# Reading a nanobody interface on 4-oxalocrotonate tautomerase

An aspartate flanked by a cysteine and an isoleucine put a negative charge beside hydrophobic surface on one helix of the target, 4-oxalocrotonate tautomerase. The binder was a nanobody (VHH). All structures and outcomes here were computed, and none was confirmed by experiment.

Target sequence: MPGVTLTLSGSKNERLTKECVLLATQITCDILKKNSFETMVIVKYIDREDWFIDGKNLVEWGKNSFRLEVTVVDETCSKDQKAAYQKAIYTAMDQVIENLHPQSNVHVIDCKAASYGYTGITQEYRYQHKDEFY

Starting nanobody: EVQLVESGGGVVQPGGSLRLSCAASGFAFSANILYWYRQAAGIERELIASILSDGYTAYVDSVKGRFTISRDNSENTMYLQMNSLRAEDTGLYYCAALVEDRWINRYVFYWGQGTLVTVSS

The two are predicted to dock like this:
Amino acid sequence: MPGVTLTLSGSKNERLTKECVLLATQITCDILKKNSFETMVIVKYIDREDWFIDGKNLVEWGKNSFRLEVTVVDETCSKDQKAAYQKAIYTAMDQVIENLHPQSNVHVIDCKAASYGYTGITQEYRYQHKDEFY
Amino acid sequence: EVQLVESGGGVVQPGGSLRLSCAASGFAFSANILYWYRQAAGIERELIASILSDGYTAYVDSVKGRFTISRDNSENTMYLQMNSLRAEDTGLYYCAALVEDRWINRYVFYWGQGTLVTVSS
Repeated sequence: MPGVTLTLSGSKNERLTKECVLLATQITCDILKKNSFETMVIVKYIDREDWFIDGKNLVEWGKNSFRLEVTVVDETCSKDQKAAYQKAIYTAMDQVIENLHPQSNVHVIDCKAASYGYTGITQEYRYQHKDEFY
Repeated sequence: EVQLVESGGGVVQPGGSLRLSCAASGFAFSANILYWYRQAAGIERELIASILSDGYTAYVDSVKGRFTISRDNSENTMYLQMNSLRAEDTGLYYCAALVEDRWINRYVFYWGQGTLVTVSS
């Protein structure tokens, strides 16, 4: 189950939220080969005045920004998939966020299968008992 | 060169149907995510439907159950079947693709020119 946290600069914008969630979910599924049903996206907004790059806030830059973190099961995503994910997410966000700061970033976080799960069941247990979860 | 060309737009009465096509060239069509966007006059362009490289689809709530996105990888063509059309569906419909450009080592979002759909009583 990929867990995505997407942080966007500025005030909450329902249209931007829906578009970014759809793009993030689709790119996560298509490039990292994950199931859409198992992909969670949480969206946060941070005021541009509180978002600093090089000691200047985004208002001073005249820019917007994003930060995306995705947690995946360790050893399920290759270096090539992660590299493609970096490019695809940035390109997609750049198309829907005006004046995007180039320091906007994506973190792919590998997590050991025993260290996370859902429905009270670890990903390690699901891997060892695949036949029980159809 | 990447090209996306929409067709099938027109004028239709409320409750009617249209089928849009997006003919693509210049990239590995079957390997890429494809999108339909629409833009009503005076409003920002909105994503309405998408289809993954494996055929998996997603829709925004306003079109779910009425619109069907599909792809024919053998013809490099994406479709949008629009049923039960309403006045609020009026707008310019764009296809789009997120494509890796290996010459510049990045993904690029490509857009078609748009096809106009008018739903009028």

Numbering is sequential along each chain, and residues are the binder's unless marked as the target's. Each mutant was made from, and compared with, the best design so far, called the incumbent.

## CDR3 and the neighboring loops

The starting design had no reliable pose, so its contacts were unknown, including those of CDR3's Leu98. The Leu98Trp variant was predicted to be a weaker binder than the incumbent. Its pose was also uncertain, leaving the indole's bulk as only a possible cause.

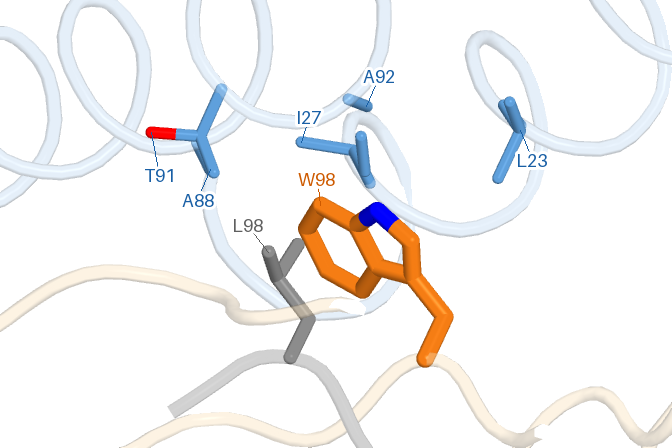
Leu98Trp, with the old side chain gray, the new one orange, and target Leu23, Ile27, Ala88, Thr91 and Ala92 blue. Only one of the repeated predictions is pictured each time, with dashes for its possible hydrogen bonds; a bond that most other predictions lack is treated as absent in the text.

Next came Phe109Tyr, which added a hydroxyl to a CDR3 ring and tended to worsen modelled binding. No dependable pose emerged to show why.

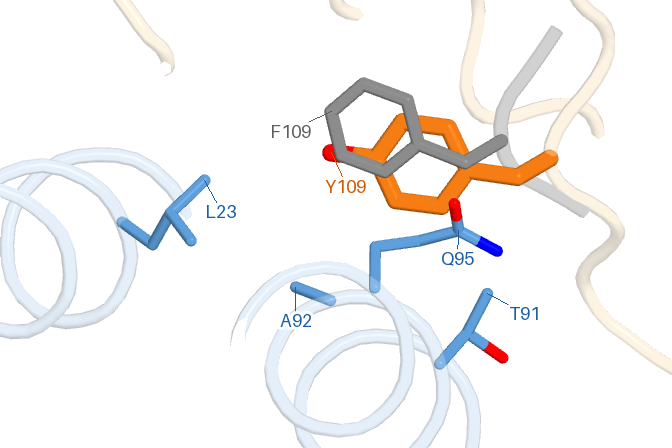
Phe109Tyr with target Leu23, Thr91, Ala92 and Gln95.

Ile33Asp exchanged a hydrophobic CDR1 side chain for a carboxylate. It was predicted to be detrimental to binding. The pose stayed unresolved, though the cost of burying a charge was one plausible reason.

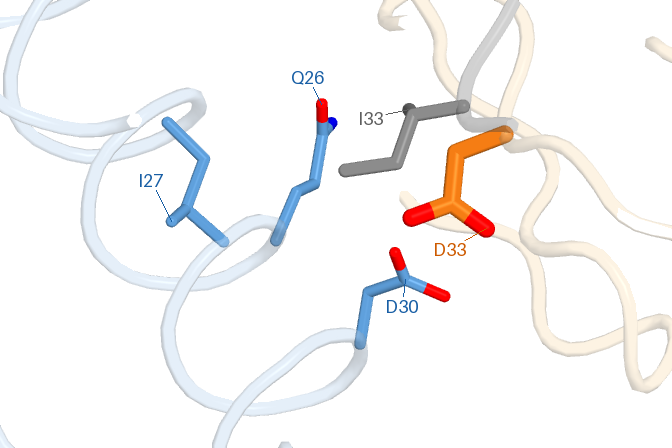
Ile33Asp with target Gln26, Ile27 and Asp30.

Tyr107His put a smaller, more polar ring in CDR3. Its computed effect on binding was detrimental, with no trustworthy contacts to explain it.

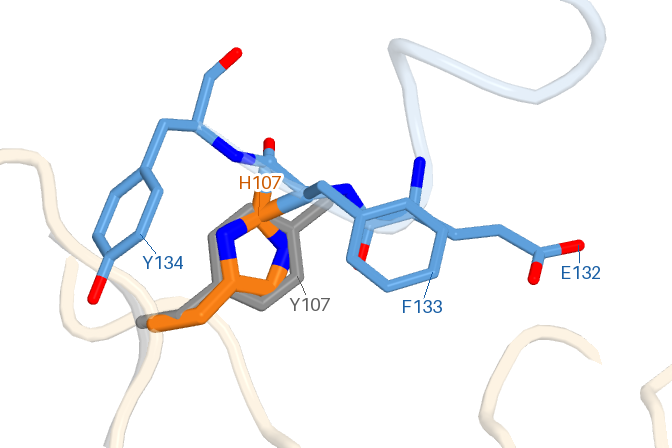
Tyr107His with target Glu132, Phe133 and Tyr134, the old binder laid onto the new pose.

Tyr56Pro + Phe109Tyr combined a CDR2 proline with the CDR3 hydroxyl. This mutant was predicted to bind more weakly than the incumbent and could not be placed reliably. Phe109Tyr had already lost alone, so the proline's share was unclear.

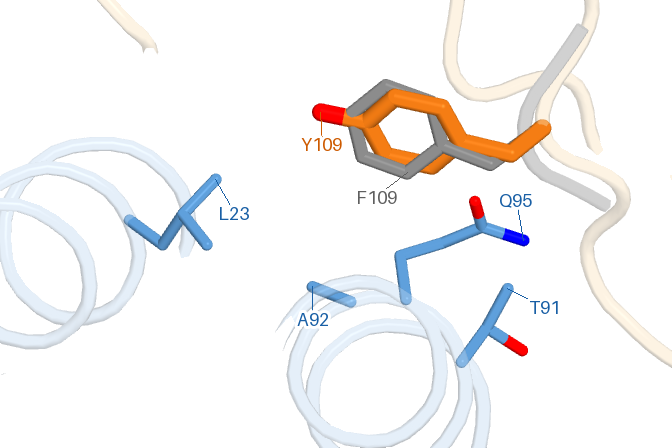
Phe109Tyr from the double mutant, with target Leu23, Thr91, Ala92 and Gln95.

Ser50Ala + Arg106Phe removed a hydroxyl from CDR2 and a charge from CDR3. The pair tended to worsen predicted binding, and the unsettled pose implicated neither replacement in particular.

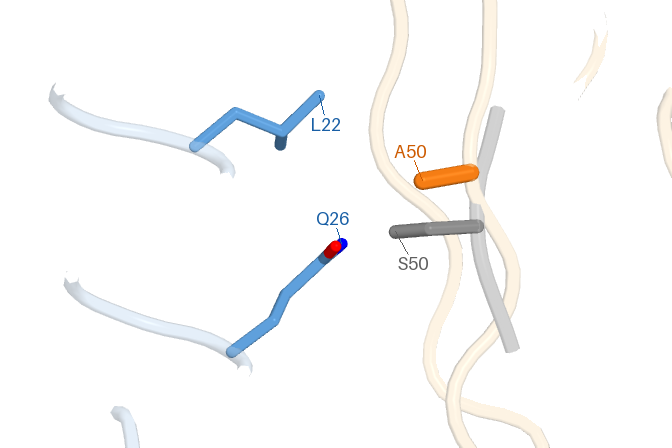
Ser50Ala with target Leu22 and Gln26.

Ser50Lys + Ser53Met lengthened two short CDR2 side chains. Relative to the incumbent, it was expected to harm binding. Crowding was conceivable, but the pose was too doubtful to tell.

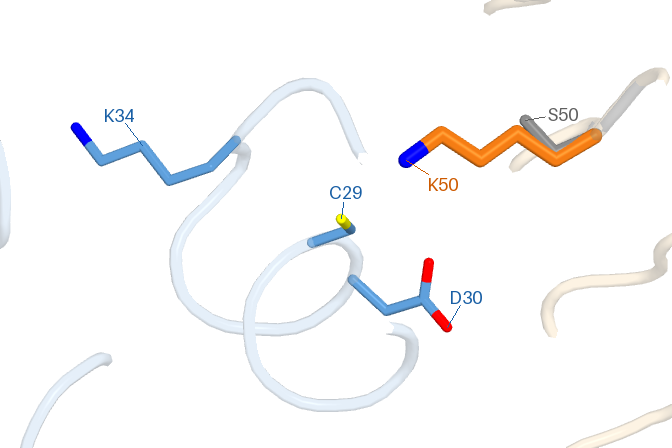
Ser50Lys with target Cys29, Asp30 and Lys34, the old binder superposed on the new pose.

Arg106Asn traded a long cation in CDR3 for a short, neutral amide. Its predicted effect on binding was favorable, and it became the incumbent. A credible pose now appeared, with Asn106 grazing target Lys87 and Thr91. Relief of repulsion from that lysine may have helped, although neutral phenylalanine had not sufficed alongside Ser50Ala.

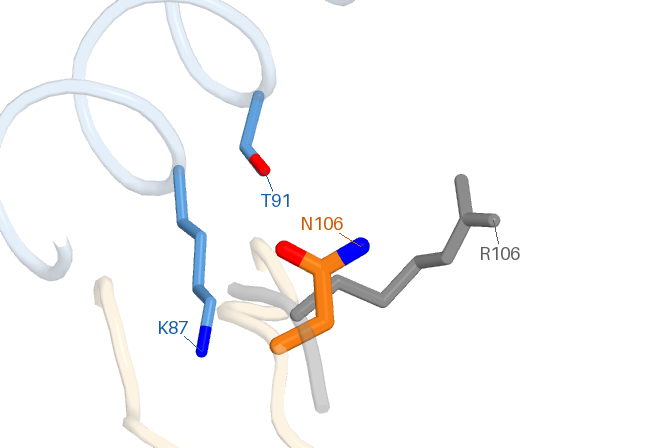
Arg106Asn with target Lys87 and Thr91.

## CDR1, CDR2 and the helix carrying target Asp30

Ile33Leu + Phe109Met altered two packing residues: Ile33 lay against target Ile27 and Asp30, and Phe109 against target Gln95. The mutant was predicted to be a far weaker binder, and the pose became uncertain. Both new side chains were hydrophobic, suggesting that shape mattered at one or both positions.

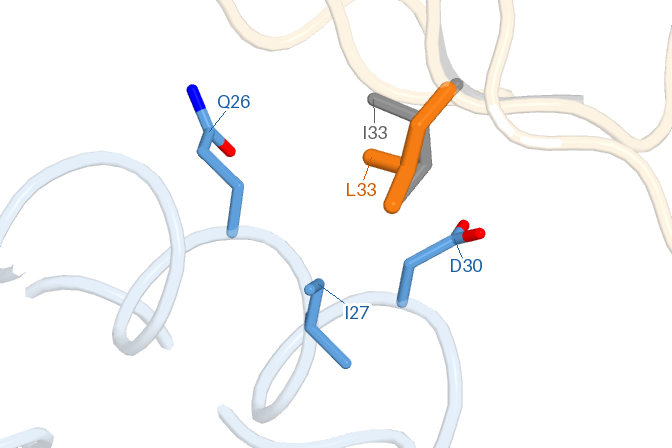
Ile33Leu with target Gln26, Ile27 and Asp30.

Ser53Thr added a methyl to the CDR2 serine that hydrogen-bonded to target Asp30. It tended to worsen computed binding and left no reliable pose. Threonine kept a hydroxyl, so its branch perhaps disturbed the geometry of that bond.

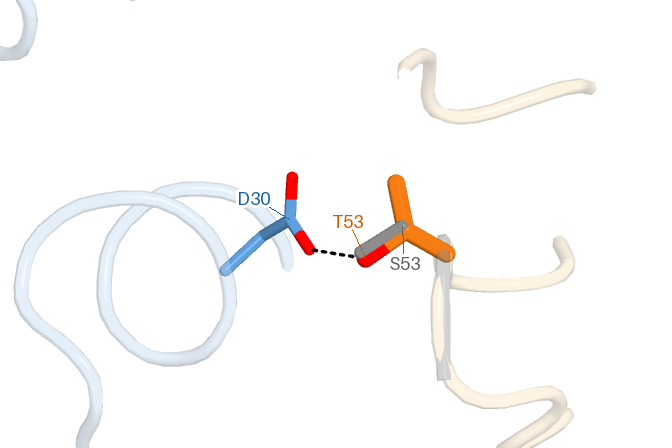
Ser53Thr with target Asp30.

Phe29Val shrank a CDR1 residue that made no consistent target contact. It was predicted to benefit binding and was carried forward. Val29 made none either, but framework Glu44 now rested against target Arg15. The effect was presumably indirect, perhaps through the way CDR1 packed.

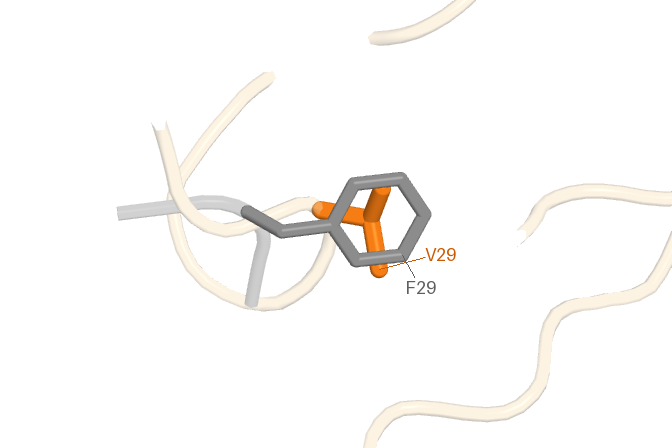
Phe29Val, with no target residue near enough to draw.

Asn32Ser + Tyr56Ser changed a CDR1 residue without lasting contacts and a CDR2 ring that leaned on target Ser36. The modelled effect on binding was favorable, and both replacements were kept. Neither serine steadily touched the target, and Tyr107 lost its packing against target Ile31, so the contacts did not explain the gain.

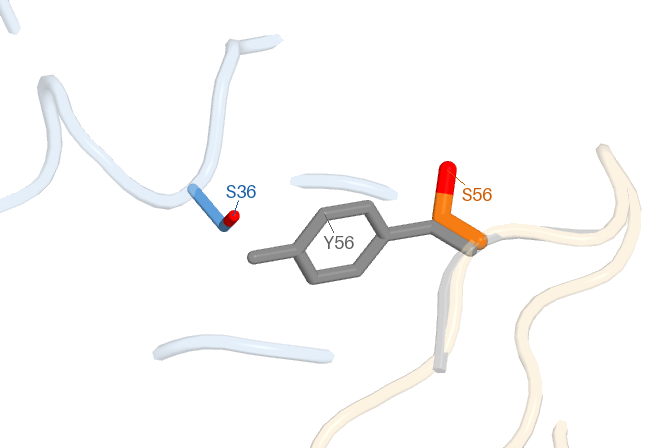
Tyr56Ser with target Ser36.

Ser53Leu + Tyr107Leu replaced two hydroxyl-bearing residues. Ser53 had hydrogen bonds to target Asp30, including a backbone bond, while Tyr107 lay across target Ala84, Lys87, Ala88 and Thr91, with a backbone hydrogen bond to the last. The mutant was predicted to bind far more weakly and had no dependable pose. Leucine could offer neither a hydroxyl nor a flat ring, and either loss might have been responsible.

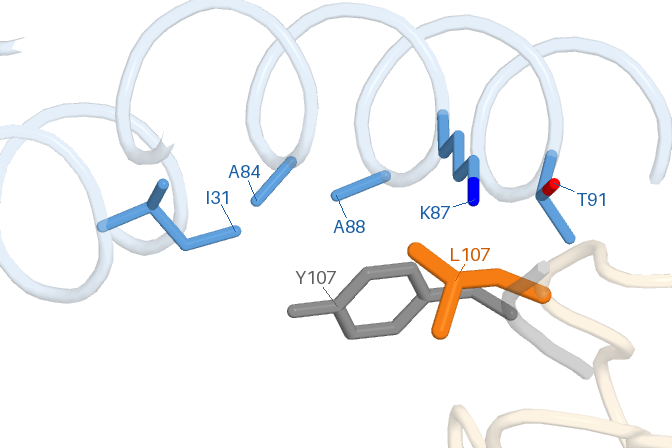
Tyr107Leu with target Ile31, Ala84, Lys87, Ala88 and Thr91.

Asp54Ser removed a CDR2 carboxylate that only brushed target Asp30. It worsened predicted binding by a large margin. Ser54 kept that faint contact, while Asn106 gained packing against target Lys87 and Tyr107 against target Ile31. None of this explained the loss, though aspartates often stabilize turns and this one may have shaped CDR2.

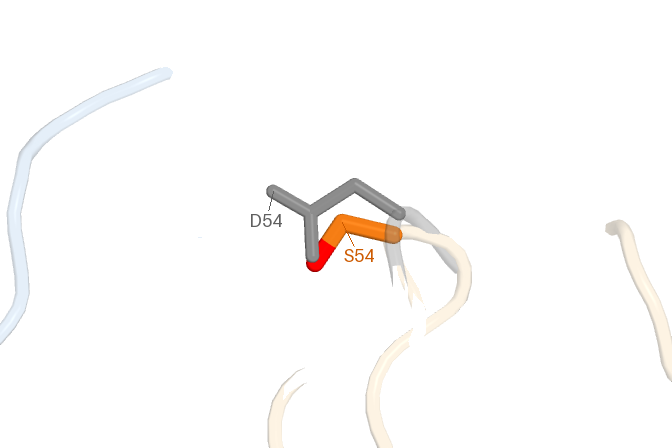
Asp54Ser, with no target residue close enough to be shown.

Ile33Met + Ser50Lys put long, flexible side chains where Ile33 met target Ile27 and Asp30, and where Ser50 packed against and hydrogen-bonded to target Gln26. The pair was expected to be highly detrimental to binding. The binder could no longer be placed with confidence, possibly because one or both side chains lacked room against the helix.

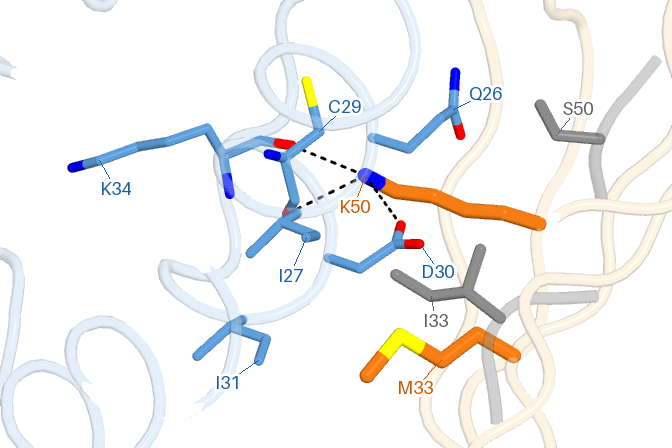
Ile33Met + Ser50Lys with target Gln26, Ile27, Cys29, Asp30, Ile31 and Lys34.

## Around target Thr91, Gln95 and Gln26

Val108Ile enlarged a CDR3 residue in glancing contact with target Thr91. Its computed effect on binding was about neutral, and the incumbent stayed. Ile108 touched that threonine just as lightly, as might be expected at the rim of an interface.

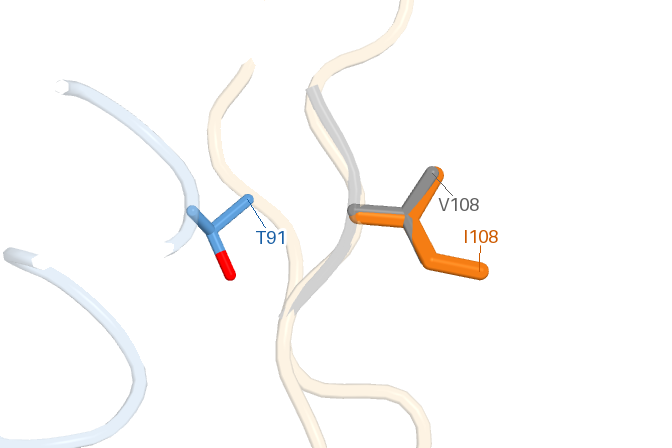
Val108Ile with target Thr91.

Phe109Tyr returned in a background where Phe109 packed against target Gln95. The variant was predicted to be a much weaker binder than the incumbent. Yet Tyr109 reached target Ala92 as well as Gln95, framework Glu46 formed a salt bridge with target Arg15, and Tyr107 regained target Ile31. The added contacts did not account for the result. A hydroxyl shielded from water without a bonding partner would fit both this loss and the earlier ones.

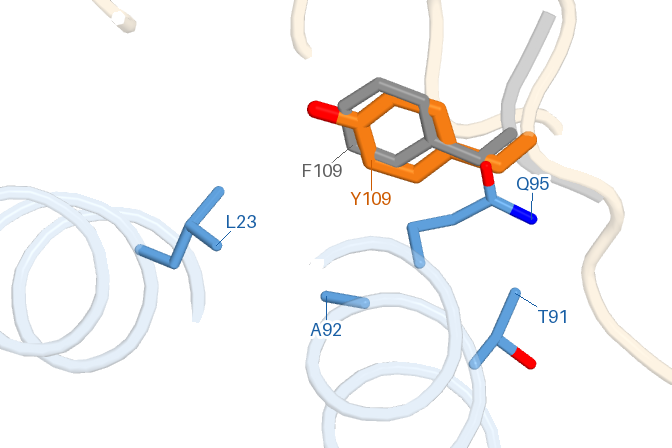
Phe109Tyr beside target Leu23, Thr91, Ala92 and Gln95.

Ser50Gly + Trp103Arg removed the serine side chain that packed against and hydrogen-bonded to target Gln26, and replaced a CDR3 tryptophan with no stable target contact. The pair tended to improve modelled binding and was kept. Gly50 only skimmed target Gln26 and Arg103 found no steady partner, but Tyr35 gained packing against target Leu22, and Leu52 against target Cys29. Glycine may have let the helix settle closer, although its contribution could not be separated from the arginine's.

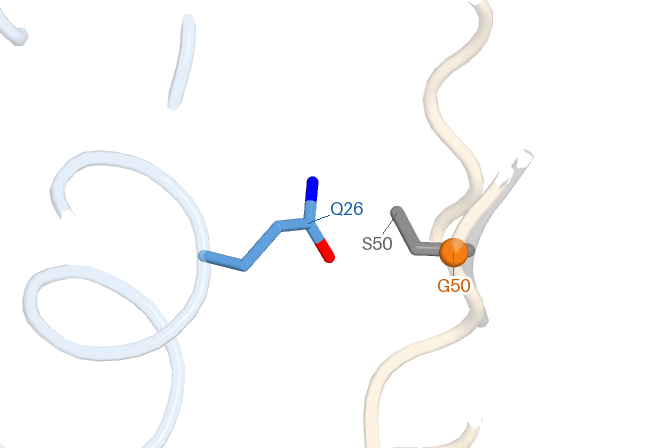
Ser50Gly with target Gln26.

## The whole interface

The best design carried Phe29Val + Asn32Ser + Ser50Gly + Tyr56Ser + Trp103Arg + Arg106Asn. It was predicted to bind far better than the start, with a confidently modelled interface.

Final nanobody: EVQLVESGGGVVQPGGSLRLSCAASGFAVSASILYWYRQAAGIERELIAGILSDGSTAYVDSVKGRFTISRDNSENTMYLQMNSLRAEDTGLYYCAALVEDRRINNYVFYWGQGTLVTVSS

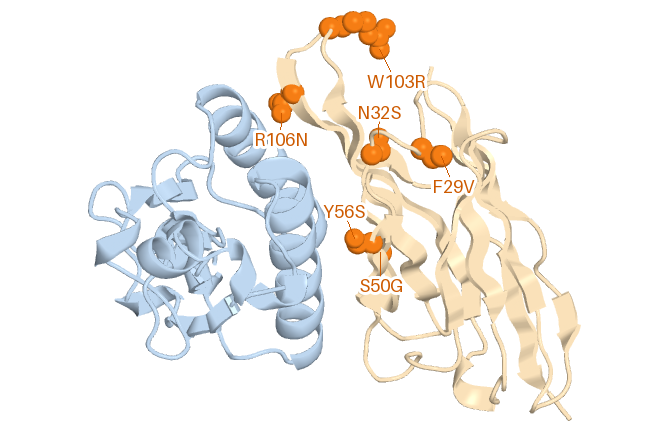
The final complex, with the target pale blue, the binder pale orange and the side chains that differ from the start as orange spheres.

At target Asp30, the predictions favored a small hydrogen-bonding residue with hydrophobic packing beside it. Ser53 supplied the hydrogen bonds, while the branched side chains of Ile33 and Leu52 together covered target Gln26, Ile27, Cys29 and Asp30.

Farther along that helix, Tyr35 and Leu47 covered target Leu22 and Leu23, and Tyr37 hydrogen-bonded to target Glu19. Target Arg15 made a salt bridge with Glu44 and a backbone hydrogen bond with Arg45. These binder positions, like Leu52, were never varied, so their support came from the modelled structure alone.

On the other helix, the predictions favored the existing CDR3 side chains: tyrosine at 107 across target Ala84, Lys87, Ala88 and Thr91, phenylalanine at 109 against target Gln95, and leucine at 98 bridging target Ile27 and Thr91. Asn105, also unvaried, hydrogen-bonded to target Lys87.

Around this core, they favored valine at binder position 29, aspartate at 54, asparagine at 106 and, on paired evidence only, glycine at 50. They argued against a negative charge at 33, branching at 53, tryptophan at 98, histidine at 107 and a hydroxyl at 109, and both mutants with lysine at 50 also lost. Overall, the predictions favored keeping the shapes of the core side chains and using smaller residues around them.